Interviewer: A phenylalanine on one target helix has a cluster of binder side chains gathered around it. The target is an Imm8 family immunity protein from Gammaproteobacteria, possibly a single domain, and the binder is a nanobody.

Target: RYITRKVRLKPEVKSYDCIDYDPIDTYKFDDPDDVDFWINFTIGPVDFDGGDNFQVRVATFSNIGRNESPRHCILIDKFSFSQVISKVSEFLSKCEGRDWEEVSIKLSEFMCWEFQDYKPYREE

Starting nanobody: QVQLVESGGGLVQAGGSLRLSCAASGFTVSSYVTAWYRQAPGKEREWVAAIADDNDETKYADSVKGRFTISRDNAKNTVYLQMNSLKPEDTAVYYCYVNSPIDYWGQGTQVTVSA

Predicted structure:
């Protein structure tokens, strides 16, 4: 009944989508050993509606040698949506904070946050 | 806090062997995909080998298959790259890399293979 302290915000996945493979959670891949694509996750605080969009790349070992560093990429042997969700959920459990800005900064270390680059750009 | 330290590089004649080590601290290395990359002067960094986090599946670049072996010692929290039958074209700085959500690189260790 009585709440003695501020409740820390905990992130949760509100929804997900993938333009390339819809619906991503049940999509049957012809070659799950050879994928390289992006999934969008809408992530927001537990008990609040809505959230921000964060994107993560999912790539199999067959594609690991194409880039010098797969930033914001989950590397897996074989595609499994349940494994991807498990990795995302485990990371989210470490990302609570006092406000959404703090949580979003933590999330952005793993995922590409939709507001990551929102500032006026000036070349010098 | 989180740290990857490579060691075992050096100068070796062609045909020789070296074993590189990547000691991890601040996290459990077996919970993440670990890979070795290398970069020769004036070239882009290229992938060499990887070991999976869930089933110890390994994979190698074509240029090193049959000569290099990646392995992991979970008790020592360390990943290894055994390099046999070394060639001058293997000369590079070798980097340990840990993926998701860590995305950490070690400082690198120099391997030089003389003709």
């Amino acid at each position: 009944r009585y709440i003695t302290r501020k409740v820390r915000l905990k992130p949760e996945v509100k929804s997900y989508d993938c333009i390339d493979y819809d619906p991503i959670d049940t999509y049957k891949f012809d070659d799950p050993d050879d994928v390289d694509f992006w999934i969008n996750f809408t992530i927001g605080p537990v008990d609040f509606d809505g959230g921000d969009n964060f994107q993560v790349r999912v790539a199999t070992f067959s594609n690991i040698g194409r880039n010098e560093s797969p930033r914001h990429c989950i590397l897996i042997d074989k595609f499994s949506f349940s494994q991807v969700i498990s990795k995302v959920s485990e990371f989210l459990s470490k990302c609570e904070g006092r406000d959404w800005e703090e949580v979003s900064i933590k999330l952005s270390e793993f995922m590409c946050w939709e507001f990551q680059d929102y500032k006026p750009y000036r070349e010098e | 806090q989180v740290q990857l330290v490579e060691s075992g590089g050096g100068l070796v004649q062609a045909g020789g062997s070296l074993r590189l080590s990547c000691a991890a601290s601040g996290f459990t290395v077996s919970s993440y995909v670990t890979a070795w990359y290398r970069q020769a002067p004036g070239k882009e960094r290229e992938w060499v080998a990887a070991i999976a986090d869930d089933n110890d599946e390994t994979k190698y670049a074509d240029s090193v298959k049959g000569r290099f072996t990646i392995s992991r010692d979970n008790a020592k929290n360390t990943v290894y790259l055994q390099m046999n039958s070394l060639k001058p074209e293997d000369t590079a700085v070798y980097y340990c890399y840990v993926n998701s959500p860590i995305d950490y690189w070690g400082q690198g260790t120099q391997v030089t293979v003389s003709a």

How do they meet?

Designer: Numbering sequentially along each chain, without an antibody scheme, that phenylalanine is target F61, against binder V33, A50, A52 and K59. The binder's CDR3 loop runs from target P70 past the C73 to I76 strand to F91 and F110. These structures and outcomes are all predictions, with no measured affinities behind them.

Interviewer: Do K59M and Y97R make the binder stick better?

Designer: No, predicted binding is far worse. Binder K59 lay against target F61 and binder Y97 against target P70, but now no reliable arrangement emerges, and I can't separate the changes.

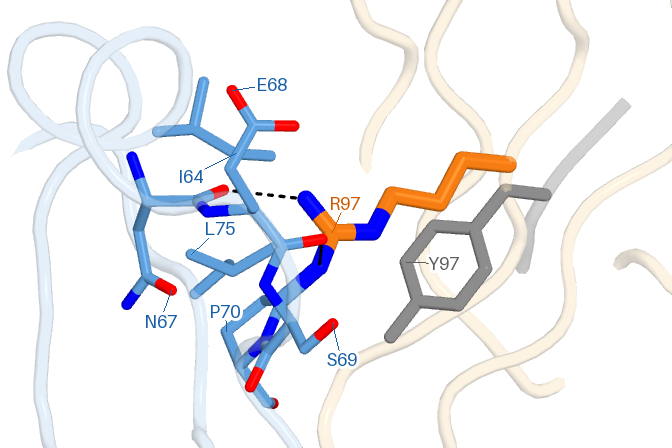
Y97R near target I64, P70 and L75, with the old side chain gray, the new one orange and target residues blue. Throughout, dashed lines are the polar contacts of just the one model drawn; the text follows the consensus of the predictions, so the two can differ.

Interviewer: Would D53E and D54N strengthen the grip?

Designer: Yes, the predicted grip strengthens. In CDR2, the longer E53 keeps the salt bridge to target K87, while N54 gives up the hydrogen bond to target Q83. Binder Y32 and N55 gain hydrogen bonds to target E90 and D77. Shedding a negative charge near that acidic surface may help. This pair becomes the current lead.

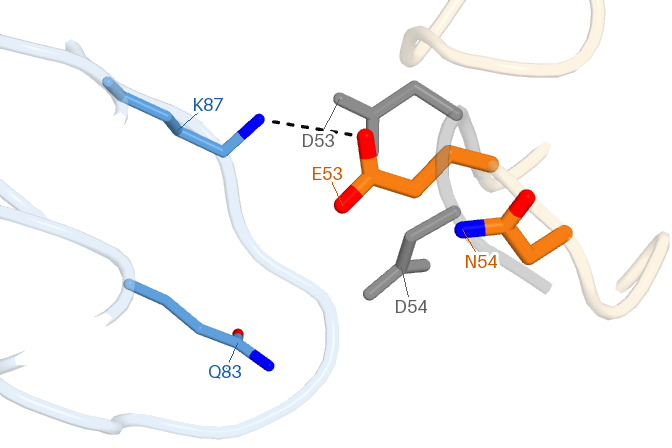
D53E and D54N with target Q83 and K87.

Interviewer: Do S100I and D103S improve binding, or are they a liability?

Designer: A predicted liability. In CDR3, position 100 loses its contact with target I74, and 103 trades target F110 for a hydrogen bond to the target's P70 backbone. That looks like a poor exchange for nonpolar contact.

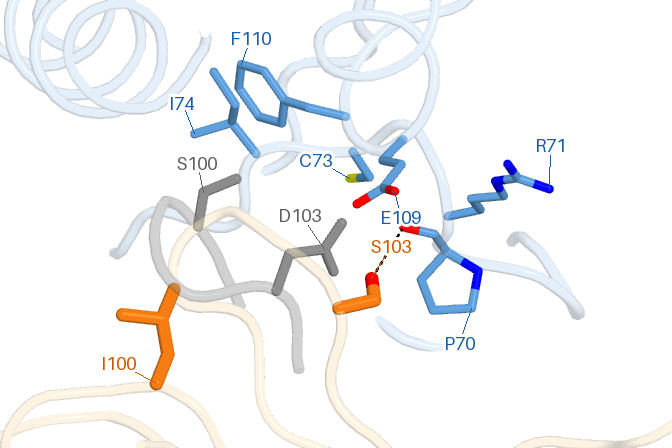
S100I and D103S near target P70, I74 and F110.

Interviewer: Tighter or looser after A52I?

Designer: Neither, really, in the prediction. Isoleucine meets target F61 as alanine did, but the binder shifts. Its framework Y37 gains target I64 and loses P70, and its V33 leaves target L75. Gains and losses seem to cancel, so the current lead stays.

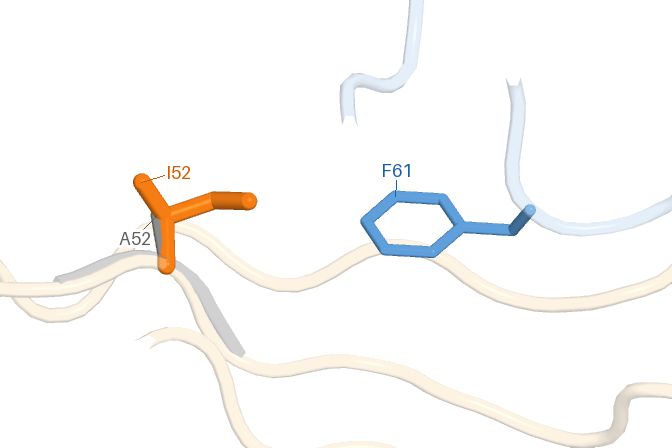
A52I beside target F61, with the old binder overlaid on the new pose.

Interviewer: Do A35M and N55H strengthen the binder's hold?

Designer: No, the modelled hold weakens. In CDR1, methionine reaches target I64 and L75, where alanine only grazed I64, and H55 keeps the hydrogen bond to target D77. Those contacts don't explain the decline.

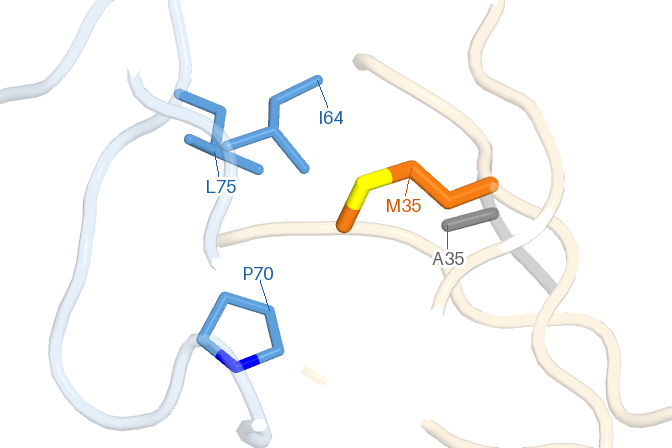
A35M near target I64, P70 and L75.

Interviewer: Tell me what A52S does to affinity.

Designer: It leaves predicted affinity about unchanged. Serine still rests against target F61, while hydrogen bonding to target D77 passes from binder N55 to E53. We keep alanine.

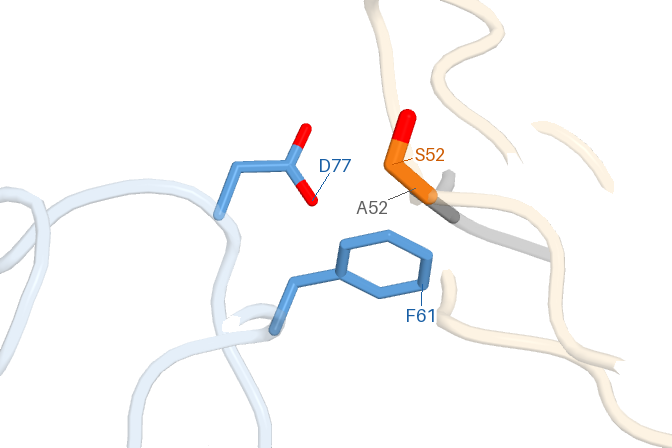
A52S with target F61 and D77.

Interviewer: Do A50E and D103L make it stick better?

Designer: No, computed binding is far worse, with no trustworthy placement. Binder A50 sat against target F61 and I64, and D103 against target F110. Burying a charge at 50 could be costly, though that change isn't isolated.

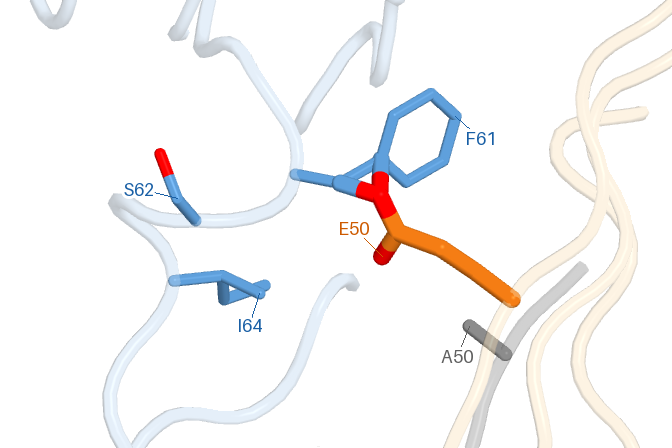
A50E near target F61, S62 and I64.

Interviewer: Would I102P and D103V strengthen the grip?

Designer: Yes, as modelled. Binder I102 only brushed target K94 and F110, whereas proline settles against target F91 and F110. Valine keeps F110 and adds target R71, and binder Y97 gains a hydrogen bond to the target's P70 backbone. Compact nonpolar residues plausibly suit this aromatic patch, despite lost hydrogen bonds from binder Y32 and N55. Both join the current lead.

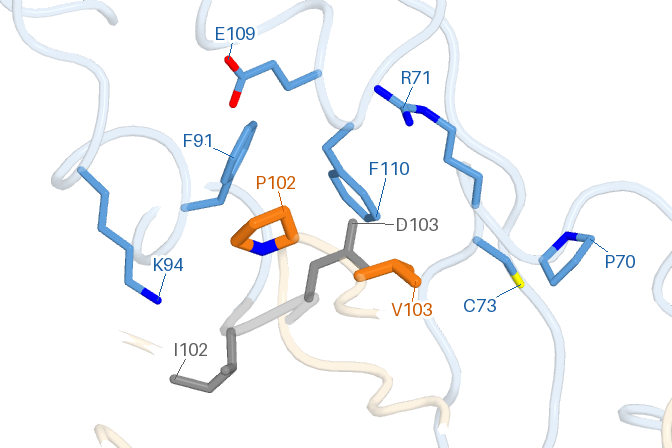
I102P and D103V near target R71, F91 and F110.

Interviewer: Is V33I an improvement or a liability?

Designer: A predicted improvement. This CDR1 residue keeps target F61 and L75 and now reaches I76, so the extra carbon probably fills hydrophobic space. The backbones of binder E53 and N54 also gain hydrogen bonds to target D77. The current lead takes I33.

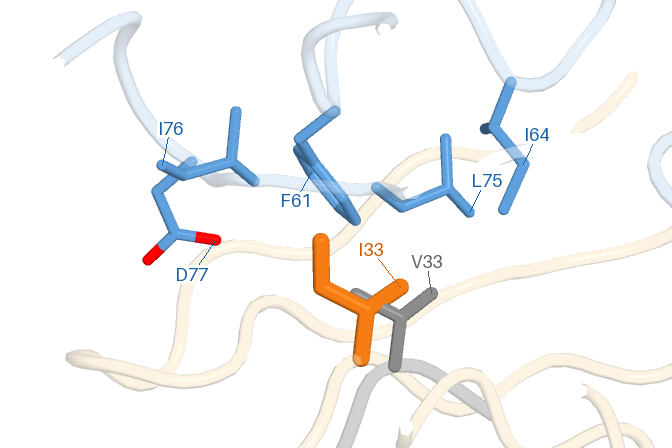
V33I among target F61, L75 and I76.

Interviewer: Tighter or looser after N99H and P101F?

Designer: Far looser, by prediction. Binder N99 hydrogen-bonded to the target backbone at C73 and L75, and histidine keeps only the C73 bond. Phenylalanine at 101 gains target E90, F91 and K94 but leaves I74, and binder Y97 loses its bond to target P70. The two rings may push CDR3 out of place.

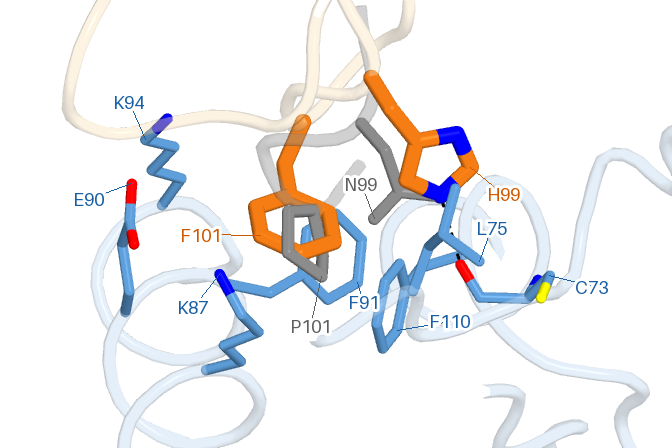
N99H and P101F near target C73, L75, F91 and F110.

Interviewer: Do A52V and Y97D strengthen the hold?

Designer: No, the predicted hold is much weaker, and no convincing complex forms. Binder A52 touched target F61, and Y97 covered target P70 and L75. With isoleucine tolerated at 52 earlier, I suspect the aspartate, a charge against nonpolar surface.

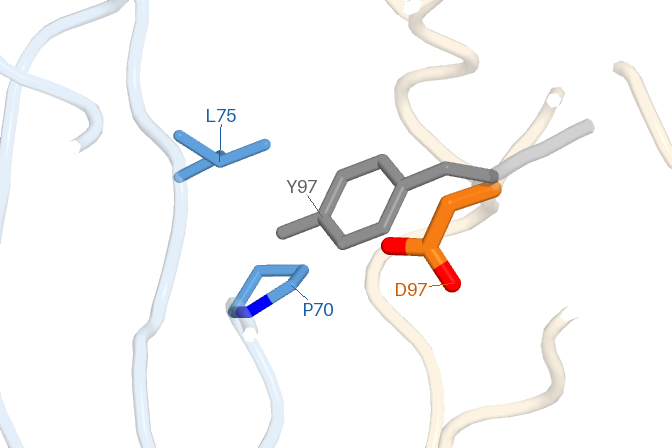
Y97D near target P70 and L75.

Interviewer: What do A52V and K59Y do to affinity?

Designer: They lower predicted affinity sharply. The binder docks differently, with both positions leaving target F61. Lysine had also hydrogen-bonded to the target's S62 backbone, while tyrosine ends up against target D77. Either change could be responsible.

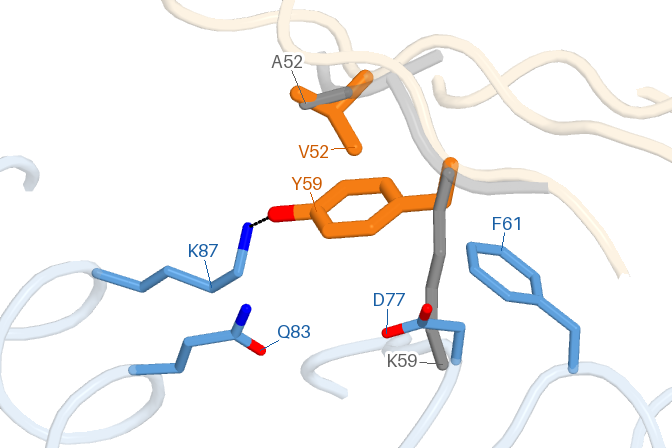
A52V and K59Y with target F61, D77 and K87, the old binder overlaid on the new pose.

Interviewer: Do E53Y and V103L make it stick better?

Designer: No, modelled binding gets worse. Tyrosine gains target I76 and a hydrogen bond to Q83, but cannot form glutamate's salt bridge to target K87. Leucine loses valine's close fit with target R71 and F110. Both losses may matter.

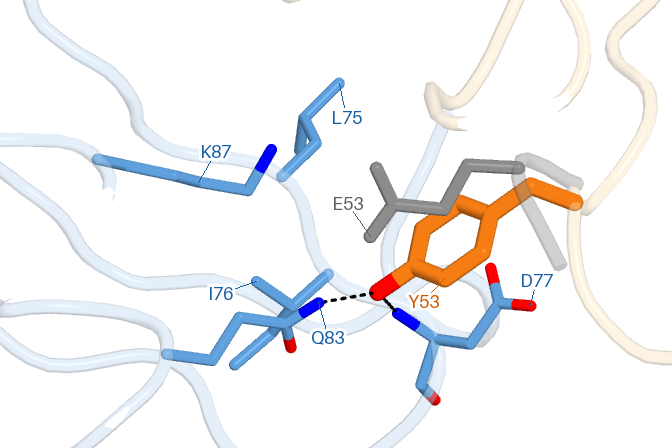
E53Y near target I76, D77, Q83 and K87.

Interviewer: Would N54Y and P102L strengthen the grip?

Designer: No, the predicted grip weakens greatly. Tyrosine keeps the backbone hydrogen bond to target D77 but loses asparagine's side-chain bond. Leucine still meets target F91 and F110, yet binder P101 leaves target I74, suggesting that proline helps shape the loop.

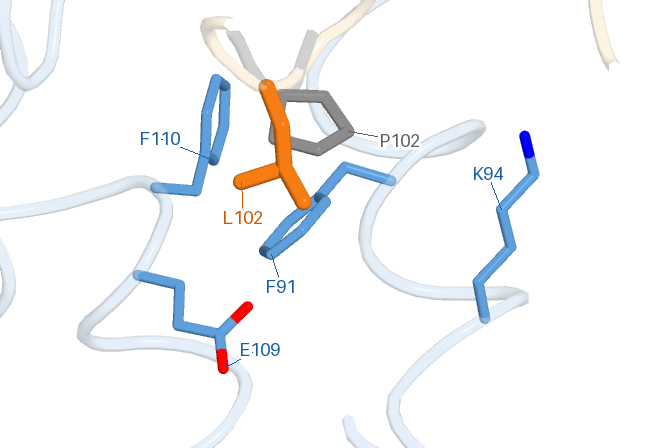
P102L near target F91, E109 and F110.

Interviewer: Does P102D improve binding, or is it a liability?

Designer: It's a liability in the prediction. Aspartate forms a salt bridge with target K94 but abandons target F91 and F110. An ion pair apparently can't repay the loss of proline's fit against those rings.

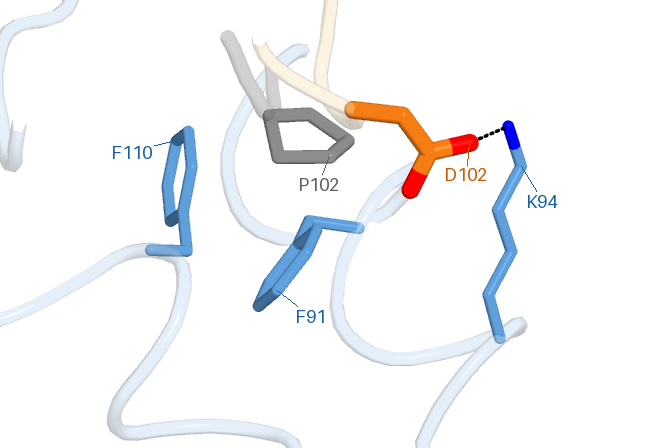
P102D with target F91, K94 and F110.

Interviewer: Tighter or looser after Y97A?

Designer: Looser, as computed. Alanine is too short to cover target P70 and L75 or hydrogen-bond to the P70 backbone. Binder V103 also moves from target R71 and F110 toward P70, so the tyrosine may support its neighbors too.

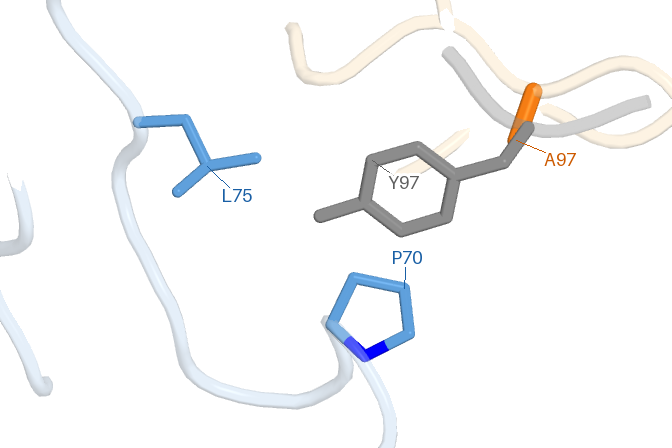
Y97A near target P70 and L75.

Interviewer: Do N54S and P102L strengthen the hold?

Designer: No, predicted binding gets weaker. Serine preserves the hydrogen bonds to target D77, while leucine keeps target F91 and loses F110. Binder P101 again leaves target I74, as with every replacement of P102, which fits a structural role for that proline.

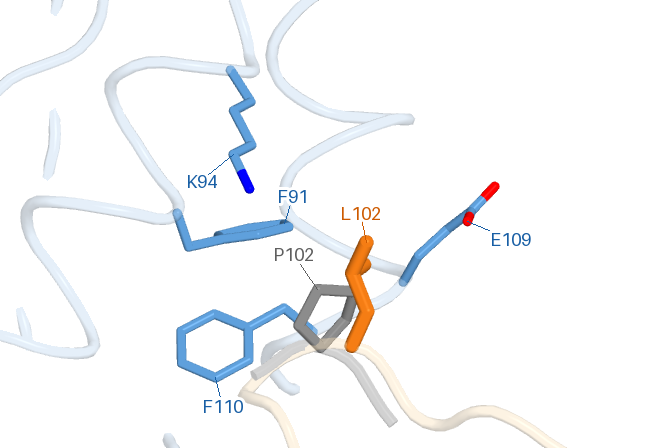
P102L beside target F91, K94 and F110.

Interviewer: Tell me what N99F does to affinity.

Designer: Predicted affinity stays about level. Phenylalanine gives up the hydrogen bonds to the target's C73 and L75 backbone and lies against target I64, P70 and L75, while binder Y97 loses its P70 bond. Nonpolar contact seems to compensate. The current lead keeps asparagine.

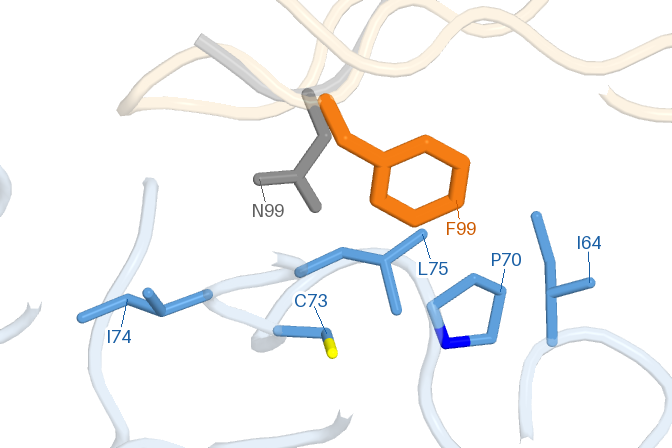
N99F near target I64, P70, C73 and L75.

Interviewer: Do A50I and N99D make it stick better?

Designer: No, predicted binding is far worse, and the binder finds no dependable position. Isoleucine may crowd target F61 and I64, where alanine fitted. Aspartate puts a charge by the target strand and lacks asparagine's hydrogen-bond donor. I can't apportion the loss.

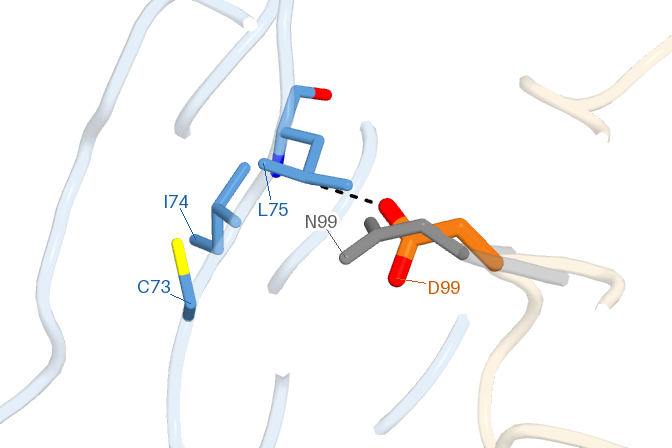
N99D near target C73, I74 and L75.

Interviewer: Which design comes out best overall?

Designer: The one carrying V33I, D53E, D54N, I102P and D103V. It is predicted to bind far better than the start, with a confidently modelled interface.

Final nanobody: QVQLVESGGGLVQAGGSLRLSCAASGFTVSSYITAWYRQAPGKEREWVAAIAENNDETKYADSVKGRFTISRDNAKNTVYLQMNSLKPEDTAVYYCYVNSPPVYWGQGTQVTVSA

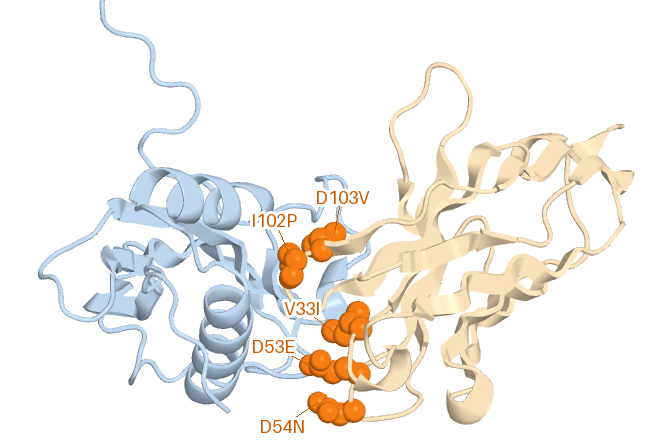
The final complex, with the target pale blue, the binder pale orange and side chains that differ from the start as orange spheres.

Interviewer: So what does this target want from a binder?

Designer: The predictions favor closely fitted nonpolar side chains on its hydrophobic patches. Around target F61, I64 and L75, that means isoleucine at binder 33, with alanine at 50 and lysine at 59 retained, though those two change only in pairs. Position 52 accepts serine or isoleucine without gain.

In CDR3, they favor tyrosine at 97 over target P70, and prolines at 101 and 102 with valine at 103 along target F91 and F110. Position 99 can use asparagine for backbone hydrogen bonds or phenylalanine for nonpolar contact. At the polar edge, they favor glutamate at 53 for target K87 and asparagine at 54 for target D77.

They disfavor removing the ring at 97, replacing proline at 102 and introducing charges against the hydrophobic patches. Extra bulk is no guarantee either, since larger side chains often add contacts in designs whose predicted binding falls.